# Reshaping a minibinder for a mosquito odorant-binding protein

The target was general odorant-binding protein 57e-like from Uranotaenia lowii.

Target sequence: MNRIFNFLVIIAMIGVFGQEAPPRKYTEAHLLEVQQLNQQCATENNISNDTMLQFMNNSPGGKIPESRSFSCFLGCVYQAMEYVSPDGQILRESIREKWTTVYTRESVEKVLNSCGSVGGTDLCERSYSLYSCYDDIKTVVEPIVKID

Starting 76-residue minibinder: SIPEIEQDIKDLKEQIAIDKEYIRTLLEATKKVKSKEDKEEALKHYKKVAAVTIGLIFDDIYLIHRLEKERERLLQ

In silico complex, binder last:
Amino acid sequence: MNRIFNFLVIIAMIGVFGQEAPPRKYTEAHLLEVQQLNQQCATENNISNDTMLQFMNNSPGGKIPESRSFSCFLGCVYQAMEYVSPDGQILRESIREKWTTVYTRESVEKVLNSCGSVGGTDLCERSYSLYSCYDDIKTVVEPIVKID
Amino acid sequence: SIPEIEQDIKDLKEQIAIDKEYIRTLLEATKKVKSKEDKEEALKHYKKVAAVTIGLIFDDIYLIHRLEKERERLLQ
């Protein structure tokens, strides 16, 4: 836990323009709730600490290969986020609502058009297909902050 | 309690706004880089920092969702 926050702080402080990340008003309880979801899903699906670090930091980059354990880990997390239903149905309106808080509507619609109908026989397979599909097109939908 | 939940939701929404402004400011600084080679490197760095910051914003969205569900439970 502290290593992940230390890495984020170090990266922000070393940024090309010297811009510091703003201080965050997280309580310890709020930080623990997010970490508890990821940890619970990882424990339930036998995800190693190394895989967890790779997923959260994606450093040195690249898509995590498909495995039953990782696919079901994604299913656990995506269900809690309400991106997929317990039976693996992709919750397009929930994704649209949550993602347009961060991304432009155009970018979110590209993701849903490309990835909203990915196949799979169960929650685990469909969740990995969604992850894999998004990872394939994420450079097209680059982070665009919606300014209100 | 309901007032504590509402204060936590307010704080999380404020944090989201701060993080979005941080990303916007960083992008604007990246656009001011004049050298073509340096601009490409700055943009690559911007994408990494923005992706991390957006991940934190999604954590806040999840926490707000959890707090809203707890508020609904208490108001039943």

Every structure and every effect on binding described here was computed, not measured, and reflects how a prediction model judged the interface.

## Contacts around the target's H30

The first mutant was K20M+L63R. On binder helix 1, K20 had hydrogen-bonded to the backbone of target T101 and touched V145, while L63 on helix 2 had rested against target H30, E33 and V34. The predicted interaction suffered. The binder shifted, with M20 meeting target Y103, V141 and P143, R63 keeping only H30, and binder F58 leaving target V102 and Y103. Methionine cannot donate lysine's hydrogen bond, and arginine put a charge where leucine had packed, so either could have been responsible.

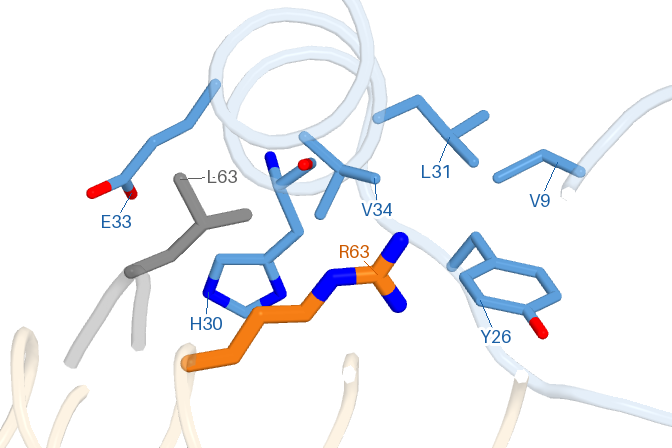
L63R near target H30, E33 and V34, with the old side chain gray, the new one orange and target residues blue. Here and below, any dashes link polar atoms that lie close in one sampled model; a bond that most other predictions lack is treated as absent in the text.

D8L replaced a helix 1 aspartate that lay against target H30. Predicted binding was lower than for the starting design, which remained the current lead. The mutant could not be placed reliably, so its contacts offered no explanation.

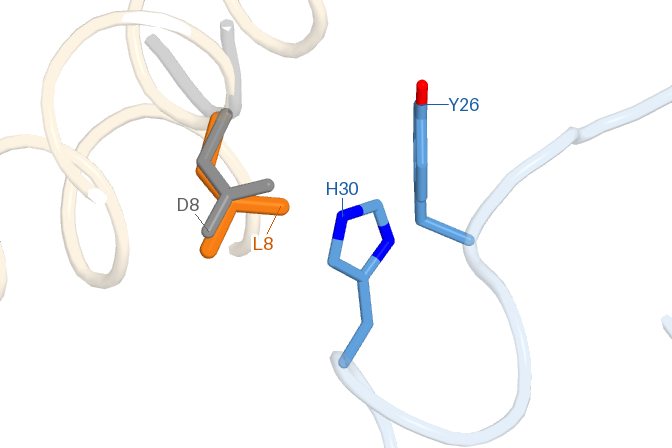
D8L beside target Y26 and H30.

## The target's tail and its loop around P22

L27V shortened a helix 1 residue that had no consistent contact with the target. The mutant was predicted to outperform the current lead and replaced it. V27 met K146 and I147 in the target's C-terminal tail, and binder A29 reached target Q19. The smaller side chain may have let the tail settle closer.

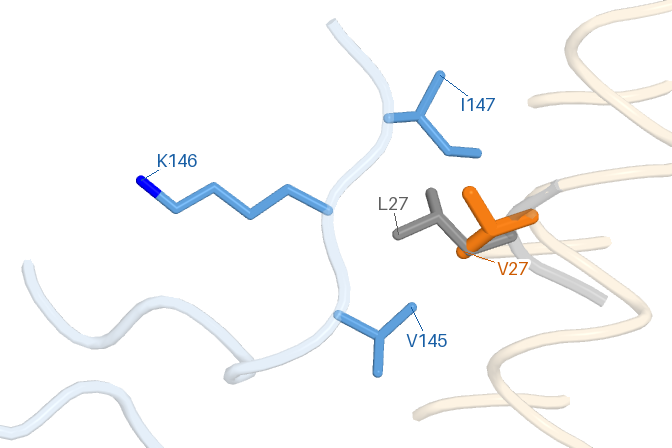
L27V with target V145, K146 and I147.

K20R+A42M+L56M changed the lysine bonded to target T101 and two helix 2 residues, A42 against target F17 and L56 against target R24. The modelled interaction suffered. R20 kept the hydrogen bond and M56 kept its partner, but M42 had no stable contact. The binder also moved, separating its R24 and V27 from the target's tail. That loss was a plausible cause, though it could not be assigned to one mutation.

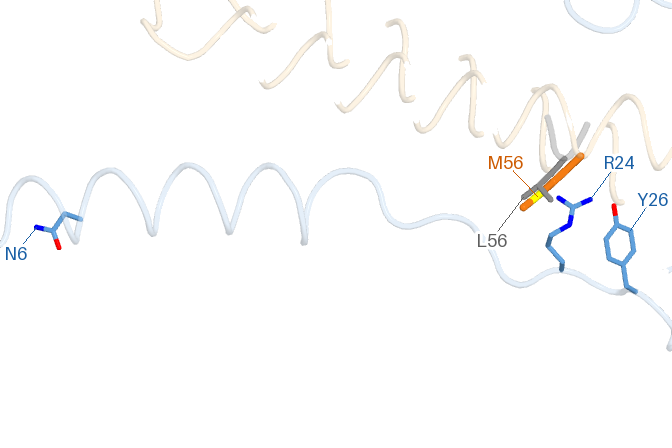
L56M with target N6, R24 and Y26.

Next came Y22F+I23M+H65M. Binder Y22 had lain along target Q19 to P22, hydrogen-bonding to the backbones of M13 and Q19. I23 had touched target V145, and H65 on helix 2 had hydrogen-bonded to target E82. Predicted binding was higher, and all three mutations were carried forward. F22 retained target A21 and P22, M23 stayed on V145, and M65 lay against M81 and E82. Nonpolar packing apparently made up for the lost hydrogen bonds, perhaps because polar groups must shed water to form them. No mutation could be credited individually.

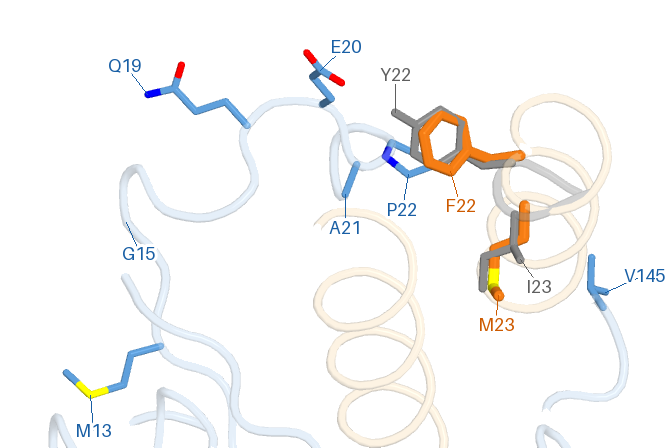
Y22F+I23M with target M13, Q19 to P22, and V145.

## The middle of the binder's second helix

F58L removed a ring that had nestled against target W99, V102 and Y103. This mutant was predicted to underperform the current lead. L58 reached only V102, and a new salt bridge from binder E14 to target K25 did not compensate. Leucine is also hydrophobic, so the ring's size and flat shape probably mattered for spanning this aromatic patch.

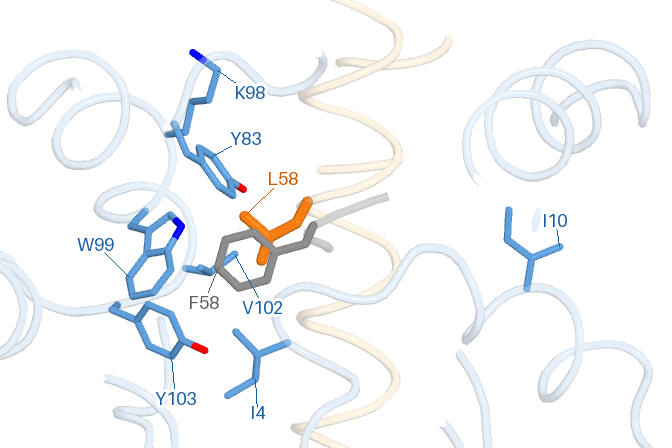
F58L among target W99, V102 and Y103.

In I16W+D59N, the old helix 1 isoleucine had only grazed target T101, while the aspartate had formed a salt bridge with target R3 and touched V34. The predicted interaction suffered badly. No dependable placement emerged, leaving crowding by tryptophan and loss of the negative charge as untested explanations.

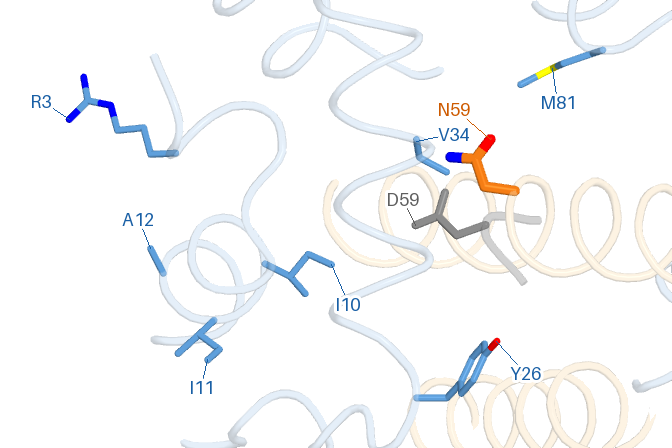
D59N with target R3, Y26, V34 and M81.

D8Q+V52F altered the binder residues lying against target H30 and F5, respectively. Computed binding was lower. Q8 only brushed H30, F52 met target R3 instead of F5, and binder T30 lost target I147. Both mutants lacking D8 had fared worse, which suggested that aspartate suited the site, although the bulky F52 could also have been to blame here.

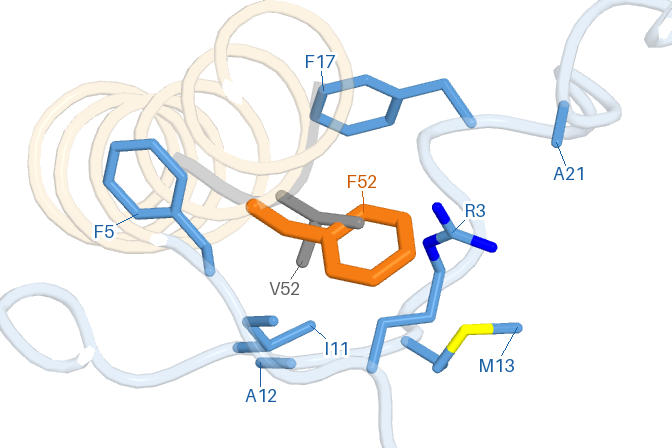
V52F near target R3 and F5.

## Side chains near the target's K25, K98 and D148

I18E+A51E introduced two acids. I18 on helix 1 had touched target P22, whereas A51 on helix 2 had no regular partner. The mutant roughly matched the current lead in the prediction and was not kept. In a shifted pose, E18 retained P22 and formed a salt bridge with target K25, E51 hydrogen-bonded to target N58, and binder T30 lost target I147. The new polar contacts may merely have offset their cost in lost hydration and packing.

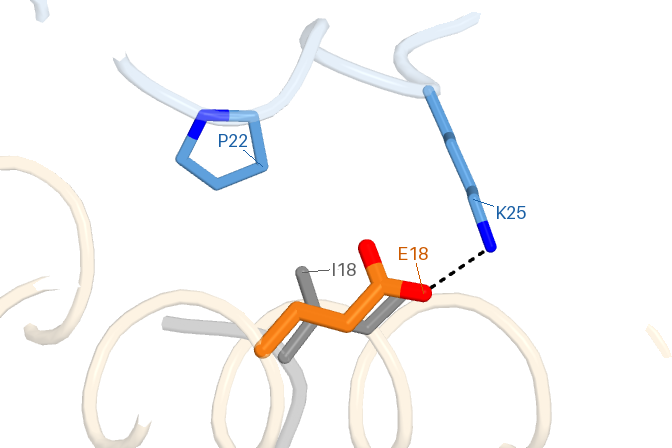
I18E beside target P22 and K25.

I61V trimmed a helix 2 side chain resting on target K98 and T101. The predicted interaction was essentially unaffected, and I61 stayed. Valine reached both partners, which probably explained the tolerance, although binder Y46 lost its hydrogen bond to the backbone of target V145.

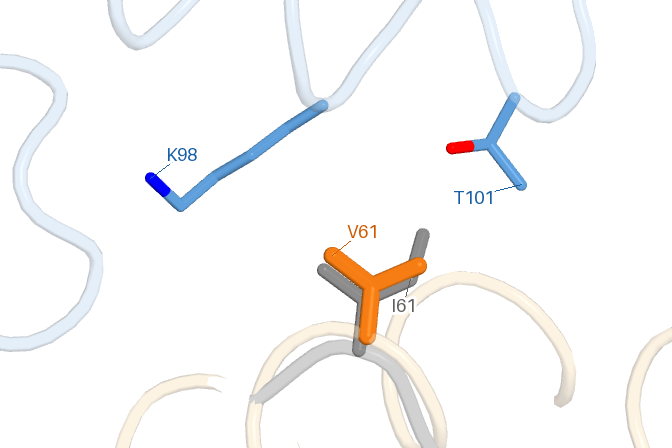
I61V with target K98 and T101.

L12M exchanged a helix 1 leucine that leaned on target Y26. Predicted binding held steady, and the mutation was not adopted. M12 still met Y26, as might be expected of a similarly sized nonpolar residue. Added contacts elsewhere, with target K25 and V16, brought no evident advantage.

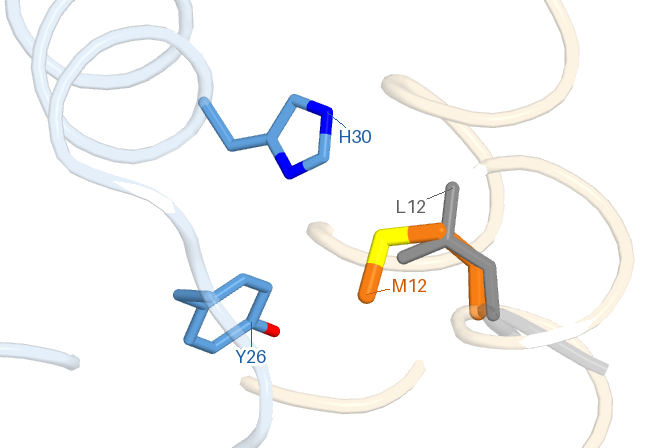
L12M with target Y26 and H30.

I18E+L43K again replaced the isoleucine on target P22, this time together with a helix 2 leucine that touched target I147. The pair was predicted to outperform the current lead and was carried forward. E18 traded P22 for a salt bridge with target K25. K43 kept I147 and reached target D148, hydrogen-bonding to its backbone, while binder V27 lost target K146. Lysine plausibly suited this spot because its carbon chain can lie against isoleucine while its charged tip approaches the acidic end of the target.

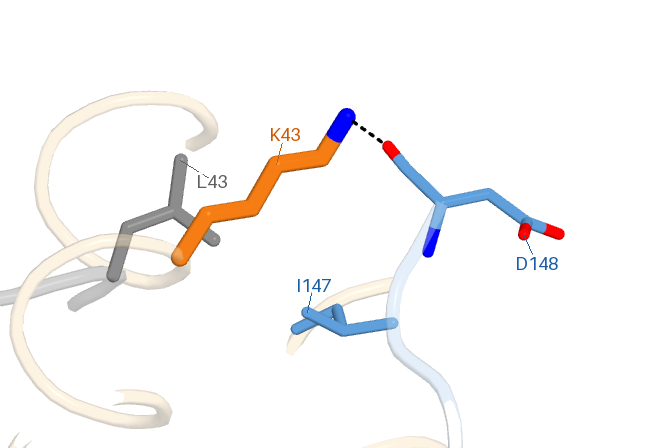
L43K with target I147 and D148.

## Along the faces of both binder helices

K20P+A42F+L63E changed three separate sites. K20 had bonded to the backbone of target T101, A42 had skimmed target F17, and L63 had sat among target Y26, H30, E33 and V34. The modelled interaction suffered severely. With no trustworthy pose, the reasons were conjectural: proline tends to break helices, phenylalanine needs far more room than alanine, and glutamate could have repelled target E33.

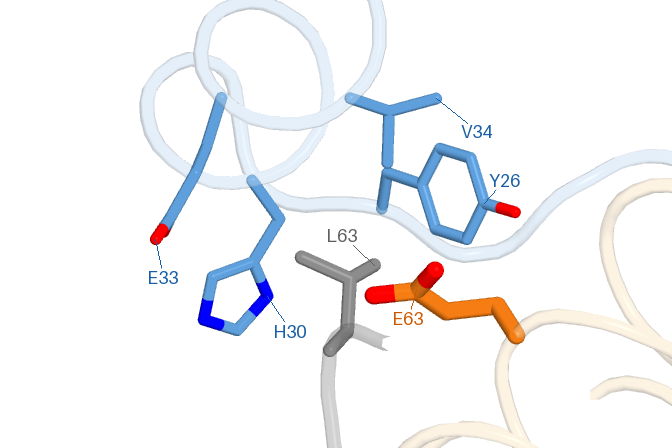
L63E, laid onto the earlier design's pose, with target Y26, H30, E33 and V34.

E18A removed the binder glutamate that paired with target K25. Predicted binding was about level, so the current lead kept E18. A18 touched target P22 instead. The salt bridge therefore looked dispensable, pointing to L43K as the likelier source of the earlier gain, though that mutation was never tried alone.

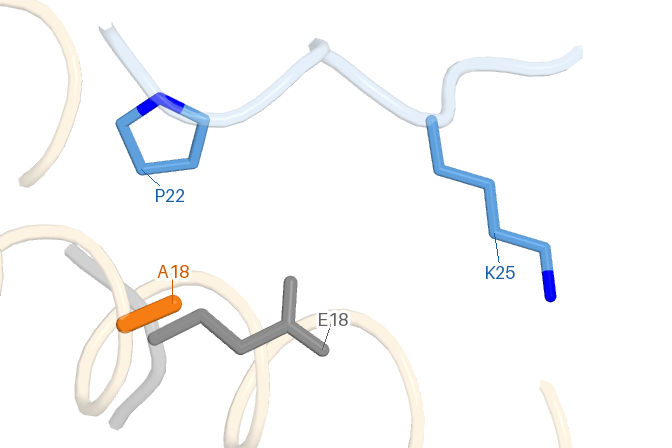
E18A beside target P22 and K25.

K20V+K48V+I54Y replaced the lysine bonded to target T101 and two helix 2 residues, K48 on target M13 and I54 among target V102, Y103 and P143. The mutant was predicted to fall far short of the current lead. The binder was displaced: V20 met target P143, V48 had no lasting partner, and Y54 lay against target K138. Binder M23, R24 and T30 lost contacts with the tail. Tyrosine may have been too large for isoleucine's niche, but the loss of either lysine could also have contributed.

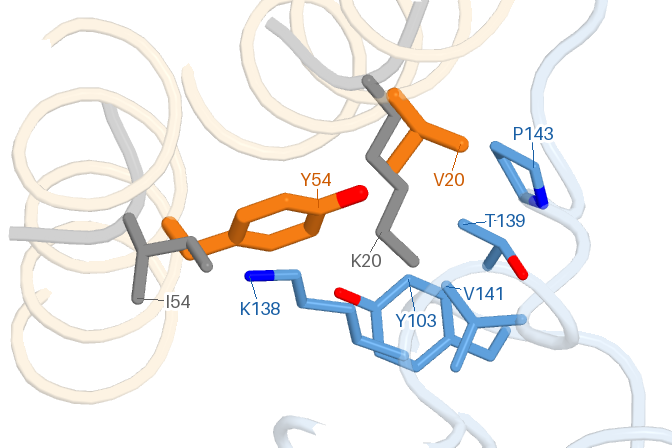
I54Y+K20V, with the old binder laid onto the new pose, near target Y103, K138, V141 and P143.

L26F enlarged a helix 1 residue that touched target F17 and Q19. The predicted interaction was little changed, and L26 stayed. F26 made no persistent contact and binder F22 lost target Q19, suggesting that these particular loop contacts contributed little.

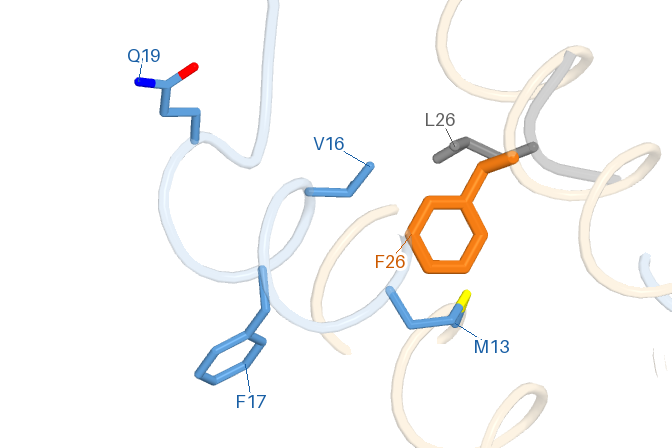
L26F with target M13, V16, F17 and Q19.

## The interface as a whole

The best design carried I18E+Y22F+I23M+L27V+L43K+H65M. Its predicted binding was far better than the starting design's, and its interface was modelled with confidence.

Final sequence: SIPEIEQDIKDLKEQIAEDKEFMRTLVEATKKVKSKEDKEEAKKHYKKVAAVTIGLIFDDIYLIMRLEKERERLLQ

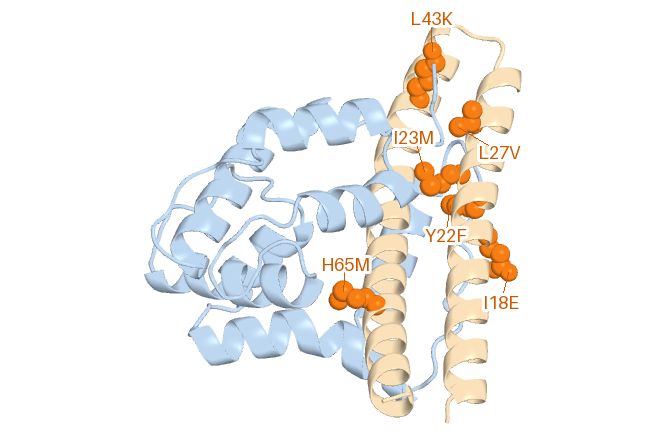
The final complex, with the target pale blue, the binder pale orange and side chains that differ from the start as orange spheres.

The predictions favored a hydrophobic center on binder helix 2, with I54 and an aromatic F58 facing the target's V102 and Y103, and L63 against its H30, E33 and V34. Of these, only F58 was tested alone. Around that center, the best design kept D8 beside target H30, K20 bonded to the backbone of target T101, and D59 against target V34. Binder D19 and D60 formed salt bridges with target R24 but were never varied.

The predicted gains came with a compact valine at binder position 27, a lysine at 43 reaching the target's last residue, and the nonpolar set F22, M23 and M65. Positions 12, 18, 26 and 61 tolerated the substitutions tried, and extra salt bridges to target K25 offered no clear benefit. The predictions argued against leucine at binder position 8 or 58. Less directly, since other mutations came along, they also disfavored replacing K20, charging position 63, neutralizing D59, or placing large aromatic side chains at 16, 42, 52 or 54.